Side-chain swaps in a nanobody against a gammaproteobacterial 4Fe-4S binding protein

The target, a 4Fe-4S binding protein from Gammaproteobacteria: MNQFLIANAQRCIGCRTCEVACAVAHQQAQDVAALSTNHFAPRIRVVKSGDISTAMACRQCEDAPCASVCPQGAIQRDNDVWWVDQRRCIGCKSCMVACPYGAMTVMVMNQQAQALKCDLCAHRAEGPACVAACPTQALRVMVPAELEALCAQKRQRLALA

The starting nanobody, numbered sequentially along the chain: EVQLVESGGGLVQAGGSLRLSCAASGSTSIPYAMRWYRQAPGKQRELVASIYKSGSIKYVDSVKGRFTISRDNAENTLYLQMNSLKPEDTAVYYCWDLTDPRYQIRYWGQGTQVTVSS

Predicted complex (target, then binder):
Amino acid sequence: MNQFLIANAQRCIGCRTCEVACAVAHQQAQDVAALSTNHFAPRIRVVKSGDISTAMACRQCEDAPCASVCPQGAIQRDNDVWWVDQRRCIGCKSCMVACPYGAMTVMVMNQQAQALKCDLCAHRAEGPACVAACPTQALRVMVPAELEALCAQKRQRLALA
Amino acid sequence: EVQLVESGGGLVQAGGSLRLSCAASGSTSIPYAMRWYRQAPGKQRELVASIYKSGSIKYVDSVKGRFTISRDNAENTLYLQMNSLKPEDTAVYYCWDLTDPRYQIRYWGQGTQVTVSS
């Protein structure tokens, strides 16, 4: 069962620090000074509605709709993370339509189409940059055992209420 | 295009040692991350150790203190020194490489068998 990024809306202040951290973490230079408007490509999005803010990222679906609809087979599961082999991507945006969370972004970078989604920062020893950067600790990685425990706790509370 | 070839596997008695190698050909740059995975019969593939371009290293708890991951950048070779081997370490060991996280270019080796007898 895949791990995934989850946000606590009660802690999120809408600052978008996670978006900057994510964009920097996926650049080769790993430097904020190398960012530009044309190369800003976060894989997490802060969403605001009225007084509420939270962050949305790929949920690493067990049966991923984005992978199922990709005509080039570019979206592949590898060690509990869904990866996008950008060499295969043609920019058709089918994955954006299919994702139930709006977690896919297709854009052109360096004259090449890319389909971007959260990969849990698998290239970073420190783990997800957005988690580390969040000033209110609104973000964390949900692991299967924690998710099962949460569900068991909910069942016990509701069944015994 | 990168090709990864593992070597150094074999049969060893419990308590013994082996050194695995993973030679990378076709690459001109240091990968962002390299890892060893293993897969025992009837089980899912699991992470064993990671080494990052920064030099940071991580191990799964079951091998900490017994296994050492290292990399020779001049030879484009990843190593796994395995000491105090246990029968539970019996598996096919795979090398994995994340060449470019921006384009998510990843390669797998073919695997090398490690068998630890009691």
């Amino acid at each position: 069962m895949n791990q995934f990024l989850i946000a606590n809306a009660q802690r999120c202040i809408g600052c978008r620090t996670c978006e900057v951290a994510c964009a920097v973490a996926h650049q080769q230079a790993q430097d904020v000074a190398a960012l530009s408007t044309n190369h800003f490509a976060p894989r997490i999005r802060v969403v605001k509605s009225g007084d509420i803010s939270t962050a949305m990222a790929c949920r690493q679906c067990e049966d991923a709709p984005c992978a199922s609809v990709c005509p080039q087979g570019a979206i592949q599961r590898d060690n509990d993370v869904w990866w996008v082999d950008q060499r295969r991507c043609i920019g058709c945006k089918s994955c954006m339509v299919a994702c139930p969370y709006g977690a896919m972004t297709v854009m052109v970078m360096n004259q090449q189409a890319q389909a971007l989604k959260c990969d849990l920062c698998a290239h970073r020893a420190e783990g997800p940059a957005c988690v580390a950067a969040c000033p209110t600790q609104a973000l964390r990685v949900m692991v299967p055992a924690e998710l099962e425990a949460l569900c068991a706790q909910k069942r016990q509370r509701l069944a015994l209420a | 295009e990168v090709q990864l070839v593992e070597s150094g596997g074999g049969l060893v008695q419990a308590g013994g040692s082996l050194r695995l190698s993973c030679a990378a050909s076709g690459s001109t740059s240091i990968p962002y991350a390299m890892r060893w995975y293993r897969q025992a019969p009837g089980k899912q593939r699991e992470l064993v150790a990671s080494i990052y371009k920064s030099g940071s290293i991580k191990y799964v708890d079951s091998v900490k203190g017994r296994f050492t991951i290292s990399r020779d950048n001049a030879e484009n070779t990843l190593y796994l020194q395995m000491n105090s081997l246990k029968p539970e370490d019996t598996a096919v060991y795979y090398c994995w490489d994340l060449t470019d996280p921006r384009y998510q270019i990843r390669y797998w080796g073919q695997g090398t068998q490690v068998t630890v007898s009691s």

Every structure and binding outcome here is a computational prediction, not a measurement.

1. Arg102Ser/Gln104Gly changes the binder's CDR3. Arg102 only grazes the target, while Gln104 packs on the target's Trp83 and hydrogen-bonds to Asp119 and the Val84 backbone. The pair is computed to be favorable and becomes the incumbent. Ser102 hydrogen-bonds to the target's His26 backbone, Gly104 makes little contact, and the binder's Arg106 gains packing on Asp78. Smaller residues may let the loop settle better, though neither swap can be credited alone.

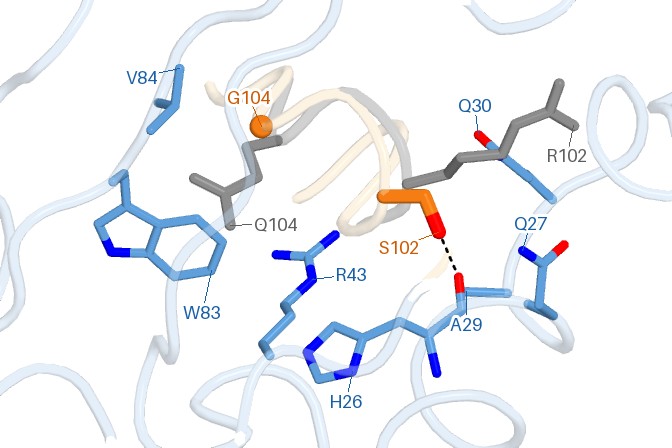
Arg102Ser/Gln104Gly near the target's His26, Trp83 and Val84, with old side chains gray, new ones orange and target residues blue. The close-ups each come from a single predicted structure, whose polar contacts are dashed; the discussion ignores those that don't recur across predictions.

2. Leu98Tyr/Ser102Lys replaces a leucine resting on the target's Trp83 and His123, along with the serine bonded to His26. This variant is expected to hurt, so the incumbent stays. Tyr98 keeps the packing and reaches the target's Ala122 and Asp119, while the backbones of Lys102 and Pro101 bond to its Arg43. However, the binder's Tyr103 loses packing on Gln86, Arg106 loses packing on Asp78, and Tyr107 loses its bond to Arg87. The larger residues probably shift the loop.

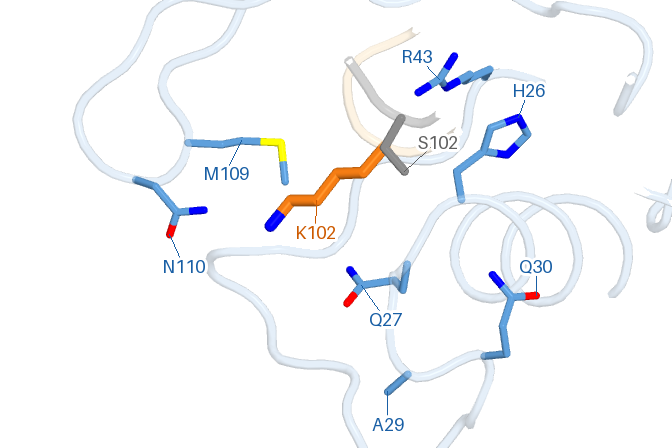
Ser102Lys with the target's His26, Gln30 and Arg43.

3. Ser102Arg/Gly104Asn removes the serine bonded to the target's His26 and fills the glycine position beside its Trp83, Val84 and Asp85. The result is computed to be strongly unfavorable, with no reliable binding pose. This sequence differs from the start only in having asparagine for glutamine at 104, which casts suspicion on the asparagine. Its shorter amide may be unable to reach glutamine's partners.

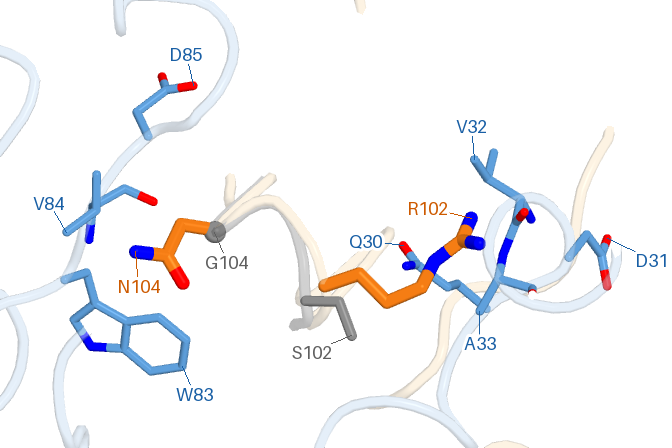
Ser102Arg/Gly104Asn laid onto the earlier design's pose, near the target's Gln30, Trp83 and Val84.

4. Trp96Leu acts at the base of CDR3, where the binder's tryptophan hydrogen-bonds to the target's Asp78 and packs on Trp83. The swap is expected to hurt badly and is dropped. The model can no longer place the nanobody with confidence. Leucine is hydrophobic too, but it lacks both the broad ring and the indole NH, and either could be what these strand residues require.

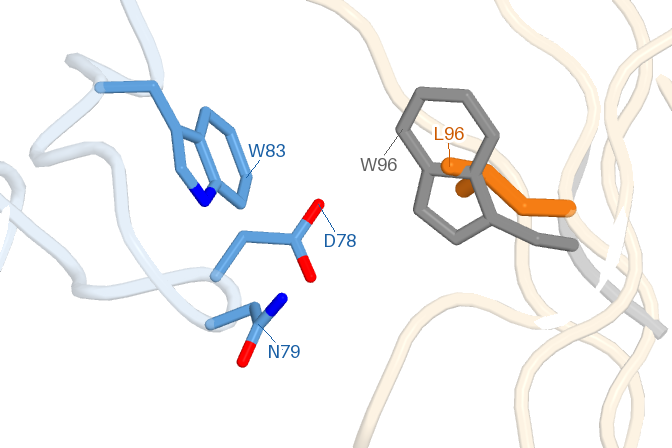
Trp96Leu beside the target's Asp78, Asn79 and Trp83.

5. Tyr103Thr shrinks a CDR3 residue that lies against the target's Gln30, Gln86, Gln112 and Gln114, hydrogen-bonding to Gln114 and pairing backbone to backbone with Gln86. It is computed to be highly unfavorable, and no dependable complex emerges. Threonine could in principle keep the backbone bond, so the likelier loss is the flat ring spanning those glutamines.

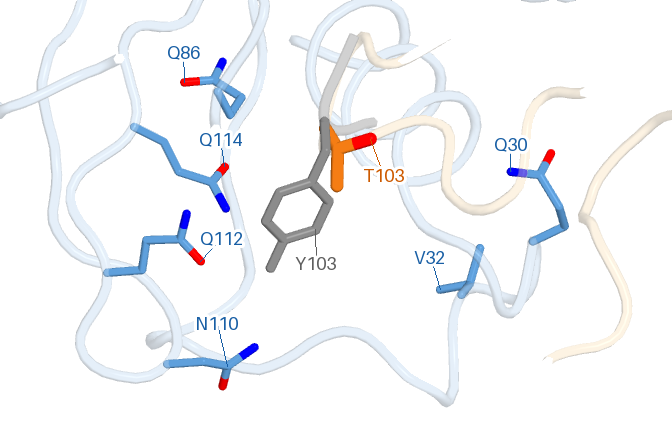
Tyr103Thr among the target's Gln30, Gln86, Gln112 and Gln114.

6. Asp100Thr/Gly104Leu alters two lightly engaged CDR3 positions: the aspartate brushes the target's Gln30, and the glycine sits by Trp83 and Val84. Together the swaps are expected to hurt severely, leaving the docking uncertain. A branched leucine may crowd the target's strand, or Asp100 may help shape the loop. This variant cannot separate those explanations.

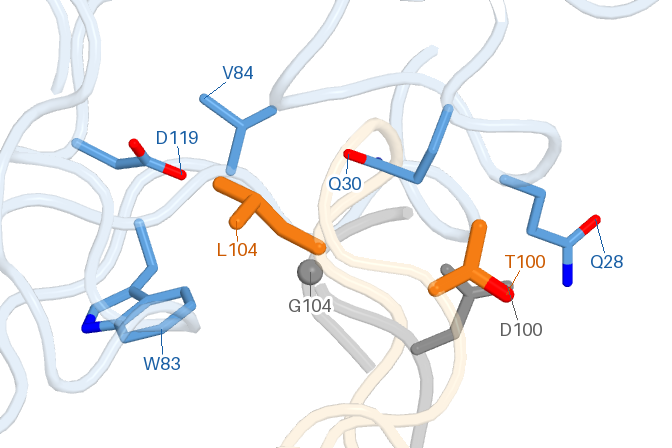
Asp100Thr/Gly104Leu near the target's Gln30, Trp83 and Val84.

7. Leu98Val/Arg106Asp shortens the leucine on the target's Trp83 and His123 and reverses a CDR3 charge. The binder's Arg106 forms a salt bridge with Asp78, hydrogen-bonds to Gln76 and lies on Trp83. The combination is computed to be very unfavorable and yields no trustworthy pose. Placing a carboxylate next to Asp78 is the obvious suspect, although valine's shorter reach may also contribute.

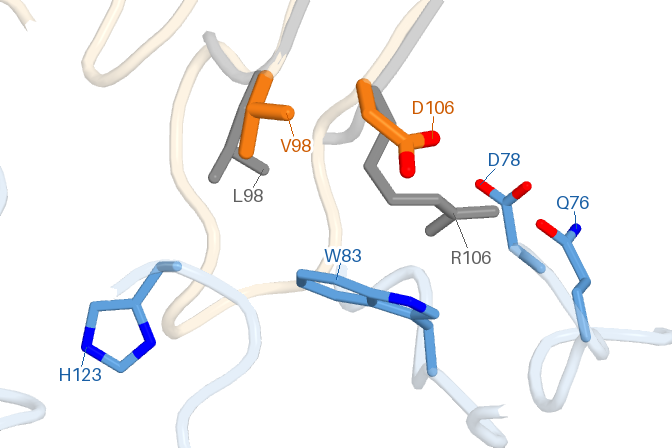
Leu98Val/Arg106Asp laid onto the earlier design's pose, with the target's Gln76, Asp78, Trp83 and His123.

8. Tyr52Leu moves to CDR2, where the tyrosine packs on the target's Arg124 and Ala125 and bonds to the Ala125 backbone. The swap is computed to be roughly neutral, and the incumbent keeps its tyrosine. Leu52 only skims the target's His123. Since losing the ring's contacts costs so little, they seem to be secondary.

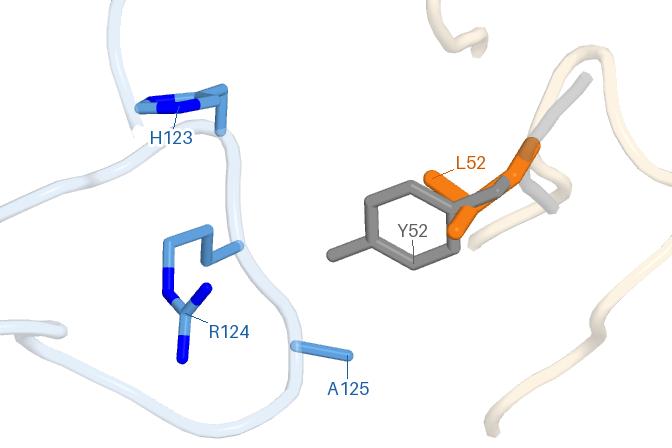
Tyr52Leu by the target's His123, Arg124 and Ala125.

9. Ile105Gln puts a polar side chain where the binder's isoleucine packs on the target's helical Arg87. This is expected to hurt a great deal, and the predicted binding mode becomes unreliable. Arginine has a long aliphatic stem that suits a hydrophobic neighbor. Isoleucine's branching may also hold CDR3 in an extended shape, which flexible glutamine would do less well.

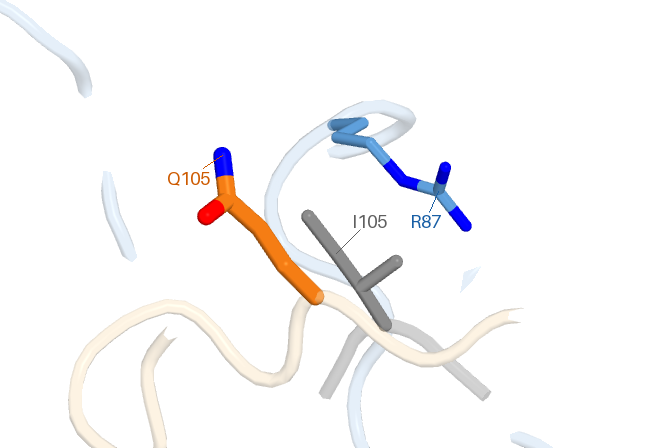
Ile105Gln next to the target's Arg87.

10. Arg106Ile/Tyr107Gln replaces the arginine engaged with the target's Gln76, Asp78 and Trp83, plus the tyrosine hydrogen-bonded to its Arg87. The pair is computed to be sharply unfavorable, with no convincing placement on the target. Isoleucine cannot form the salt bridge, and glutamine may fall short of Arg87. Both variants lacking Arg106 fare poorly, which suggests it matters, but each carries a second swap.

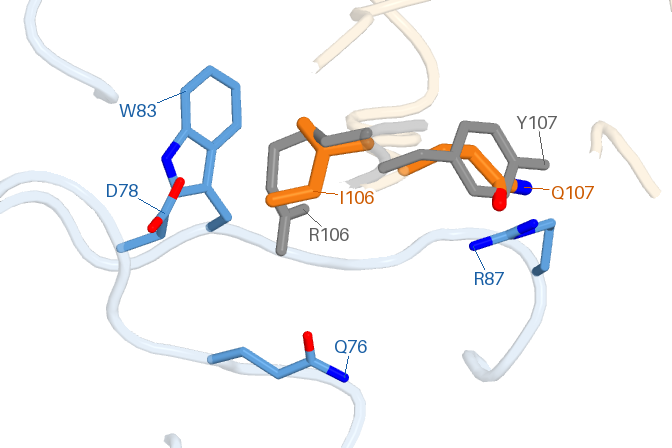
Arg106Ile/Tyr107Gln with the target's Gln76, Asp78, Trp83 and Arg87.

11. Gly104Tyr places an aromatic ring where the binder's glycine makes only faint contact with the target's Trp83, Val84 and Asp85. The swap is expected to hurt substantially, and the model finds no pose it can trust. The starting glutamine fits here, so some room exists, but probably too little for a rigid ring. The loop may also benefit from glycine's backbone freedom.

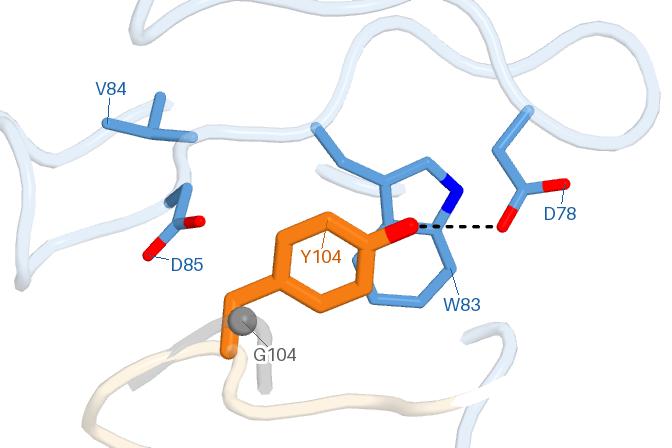
Gly104Tyr beside the target's Trp83, Val84 and Asp85.

12. Thr99Ile changes a CDR3 residue that has no persistent contact with the target. It is computed to be favorable and joins Ser102 and Gly104 in the new incumbent. Ile99 makes no lasting contact either, and the binder's framework Trp108 loses packing on the target's Asn79, so the contacts do not explain the gain. Better packing within the nanobody is one possibility.

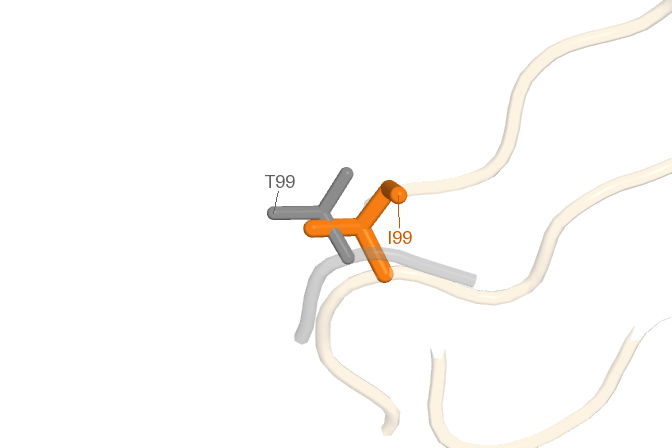
Thr99Ile, with no target residue close enough to be drawn.

13. Gly104Glu brings a negative charge to the glycine position alongside the target's Trp83 and Val84. The swap is expected to hurt considerably and is not kept. Glu104 does make many contacts: a salt bridge to the target's Arg43, packing on Trp83 and Val84, and hydrogen bonds to Gln86 and the Val84 backbone. It also lands near the target's Asp119, and the binder's Leu98 loses packing on Ala122. Neutral glutamine could bond to Asp119, whereas glutamate would repel it, which plausibly outweighs the added contacts.

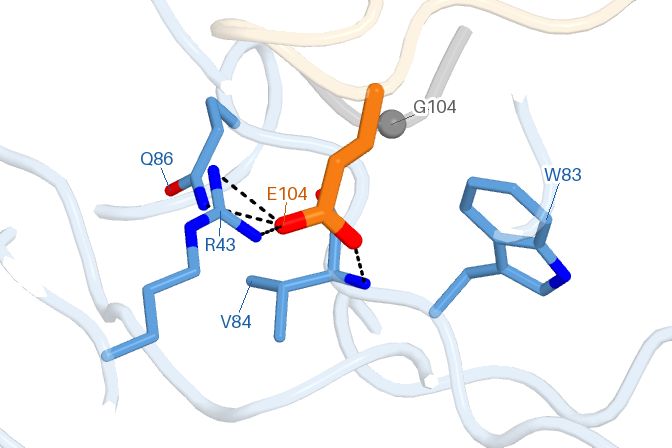
Gly104Glu among the target's Arg43, Trp83, Val84 and Gln86.

14. Ser102Tyr enlarges the CDR3 serine that hydrogen-bonds to the target's His26 backbone. This swap is expected to help, and the variant takes over as incumbent. Tyr102 lies across the target's His26, Gln27 and Gln28 and hydrogen-bonds to Gln30, although the neighboring Tyr103 gives up its bond to Gln114. A broad ring with a polar tip seems to suit this helix end and loop, covering surface that serine cannot reach and that the starting arginine only grazes.

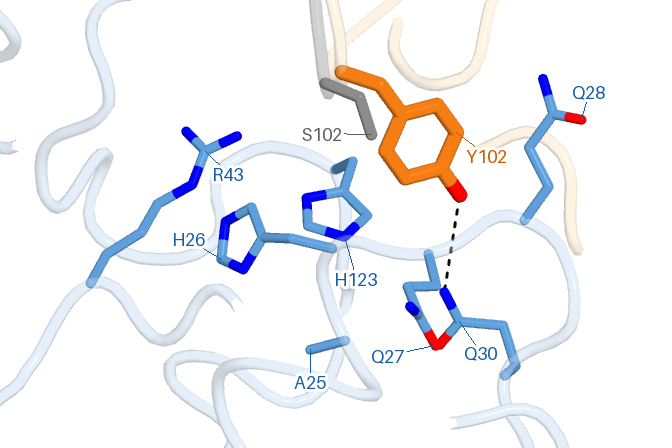
Ser102Tyr against the target's His26, Gln27, Gln28 and Gln30.

15. Tyr52Pro/Tyr102His replaces the CDR2 tyrosine on the target's His123, Arg124 and Ala125, and the CDR3 tyrosine on its His26 to Gln28. The pair is computed to be markedly unfavorable, so the incumbent stands. Pro52 has no steady contact, and His102 trades the packing for hydrogen bonds to the target's Gln114 and His26 backbone. The binder's Arg106 and Trp108 regain packing on Asp78 and Asn79 respectively, while Leu98 loses it on Ala122. Because leucine is tolerated at 52, missing contacts there are an unlikely explanation. Proline may distort CDR2, histidine may cover too little surface, or both.

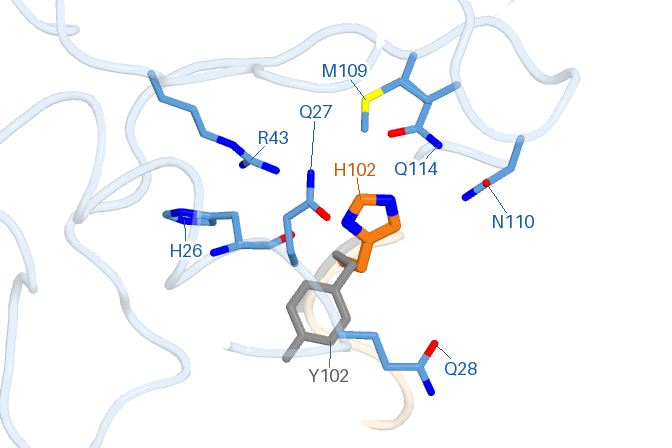
Tyr102His with the target's His26, Gln27, Gln28 and Gln114.

The best design overall is variant 14, which carries Thr99Ile/Arg102Tyr/Gln104Gly relative to the start. It is computed to be far more favorable than the starting nanobody, with a confidently predicted interface.

Its sequence: EVQLVESGGGLVQAGGSLRLSCAASGSTSIPYAMRWYRQAPGKQRELVASIYKSGSIKYVDSVKGRFTISRDNAENTLYLQMNSLKPEDTAVYYCWDLIDPYYGIRYWGQGTQVTVSS

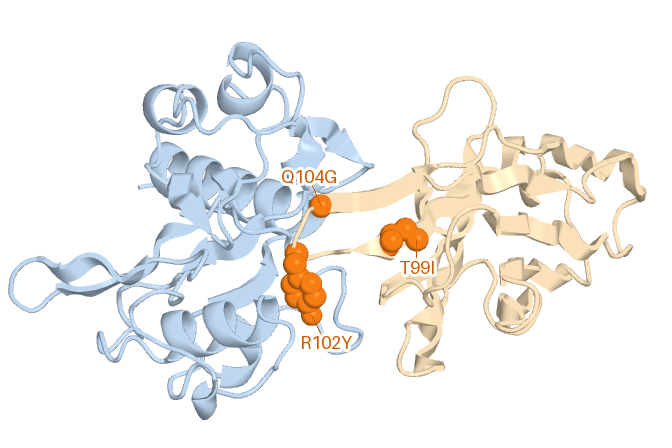
The final complex, with the target pale blue, the binder pale orange and side chains that differ from the start as orange spheres.

The predictions favor a binder that grips this target mainly through CDR3. Around the target's Asp78 and Trp83, they favor tryptophan at 96 and, with less direct evidence, leucine at 98 and a positively charged arginine at 106. The glutamine-rich surfaces suit tyrosines, with Tyr102 on His26 to Gln30 and Tyr103 on Gln86 and Gln112. The target's Arg87 takes a hydrophobic Ile105 alongside a hydrogen bond from Tyr107. Isoleucine is preferred to threonine at 99 despite making no steady contact, and glycine is the best choice seen at 104, while CDR2 position 52 accepts tyrosine or leucine.

The same predictions argue against shrinking the aromatics at 96 and 103, making 105 polar, putting a bulky ring at 104, or bringing negative charge near the target's Asp119 and probably Asp78. Extra contacts are not enough if they come with charge repulsion or disturb the rest of the loop.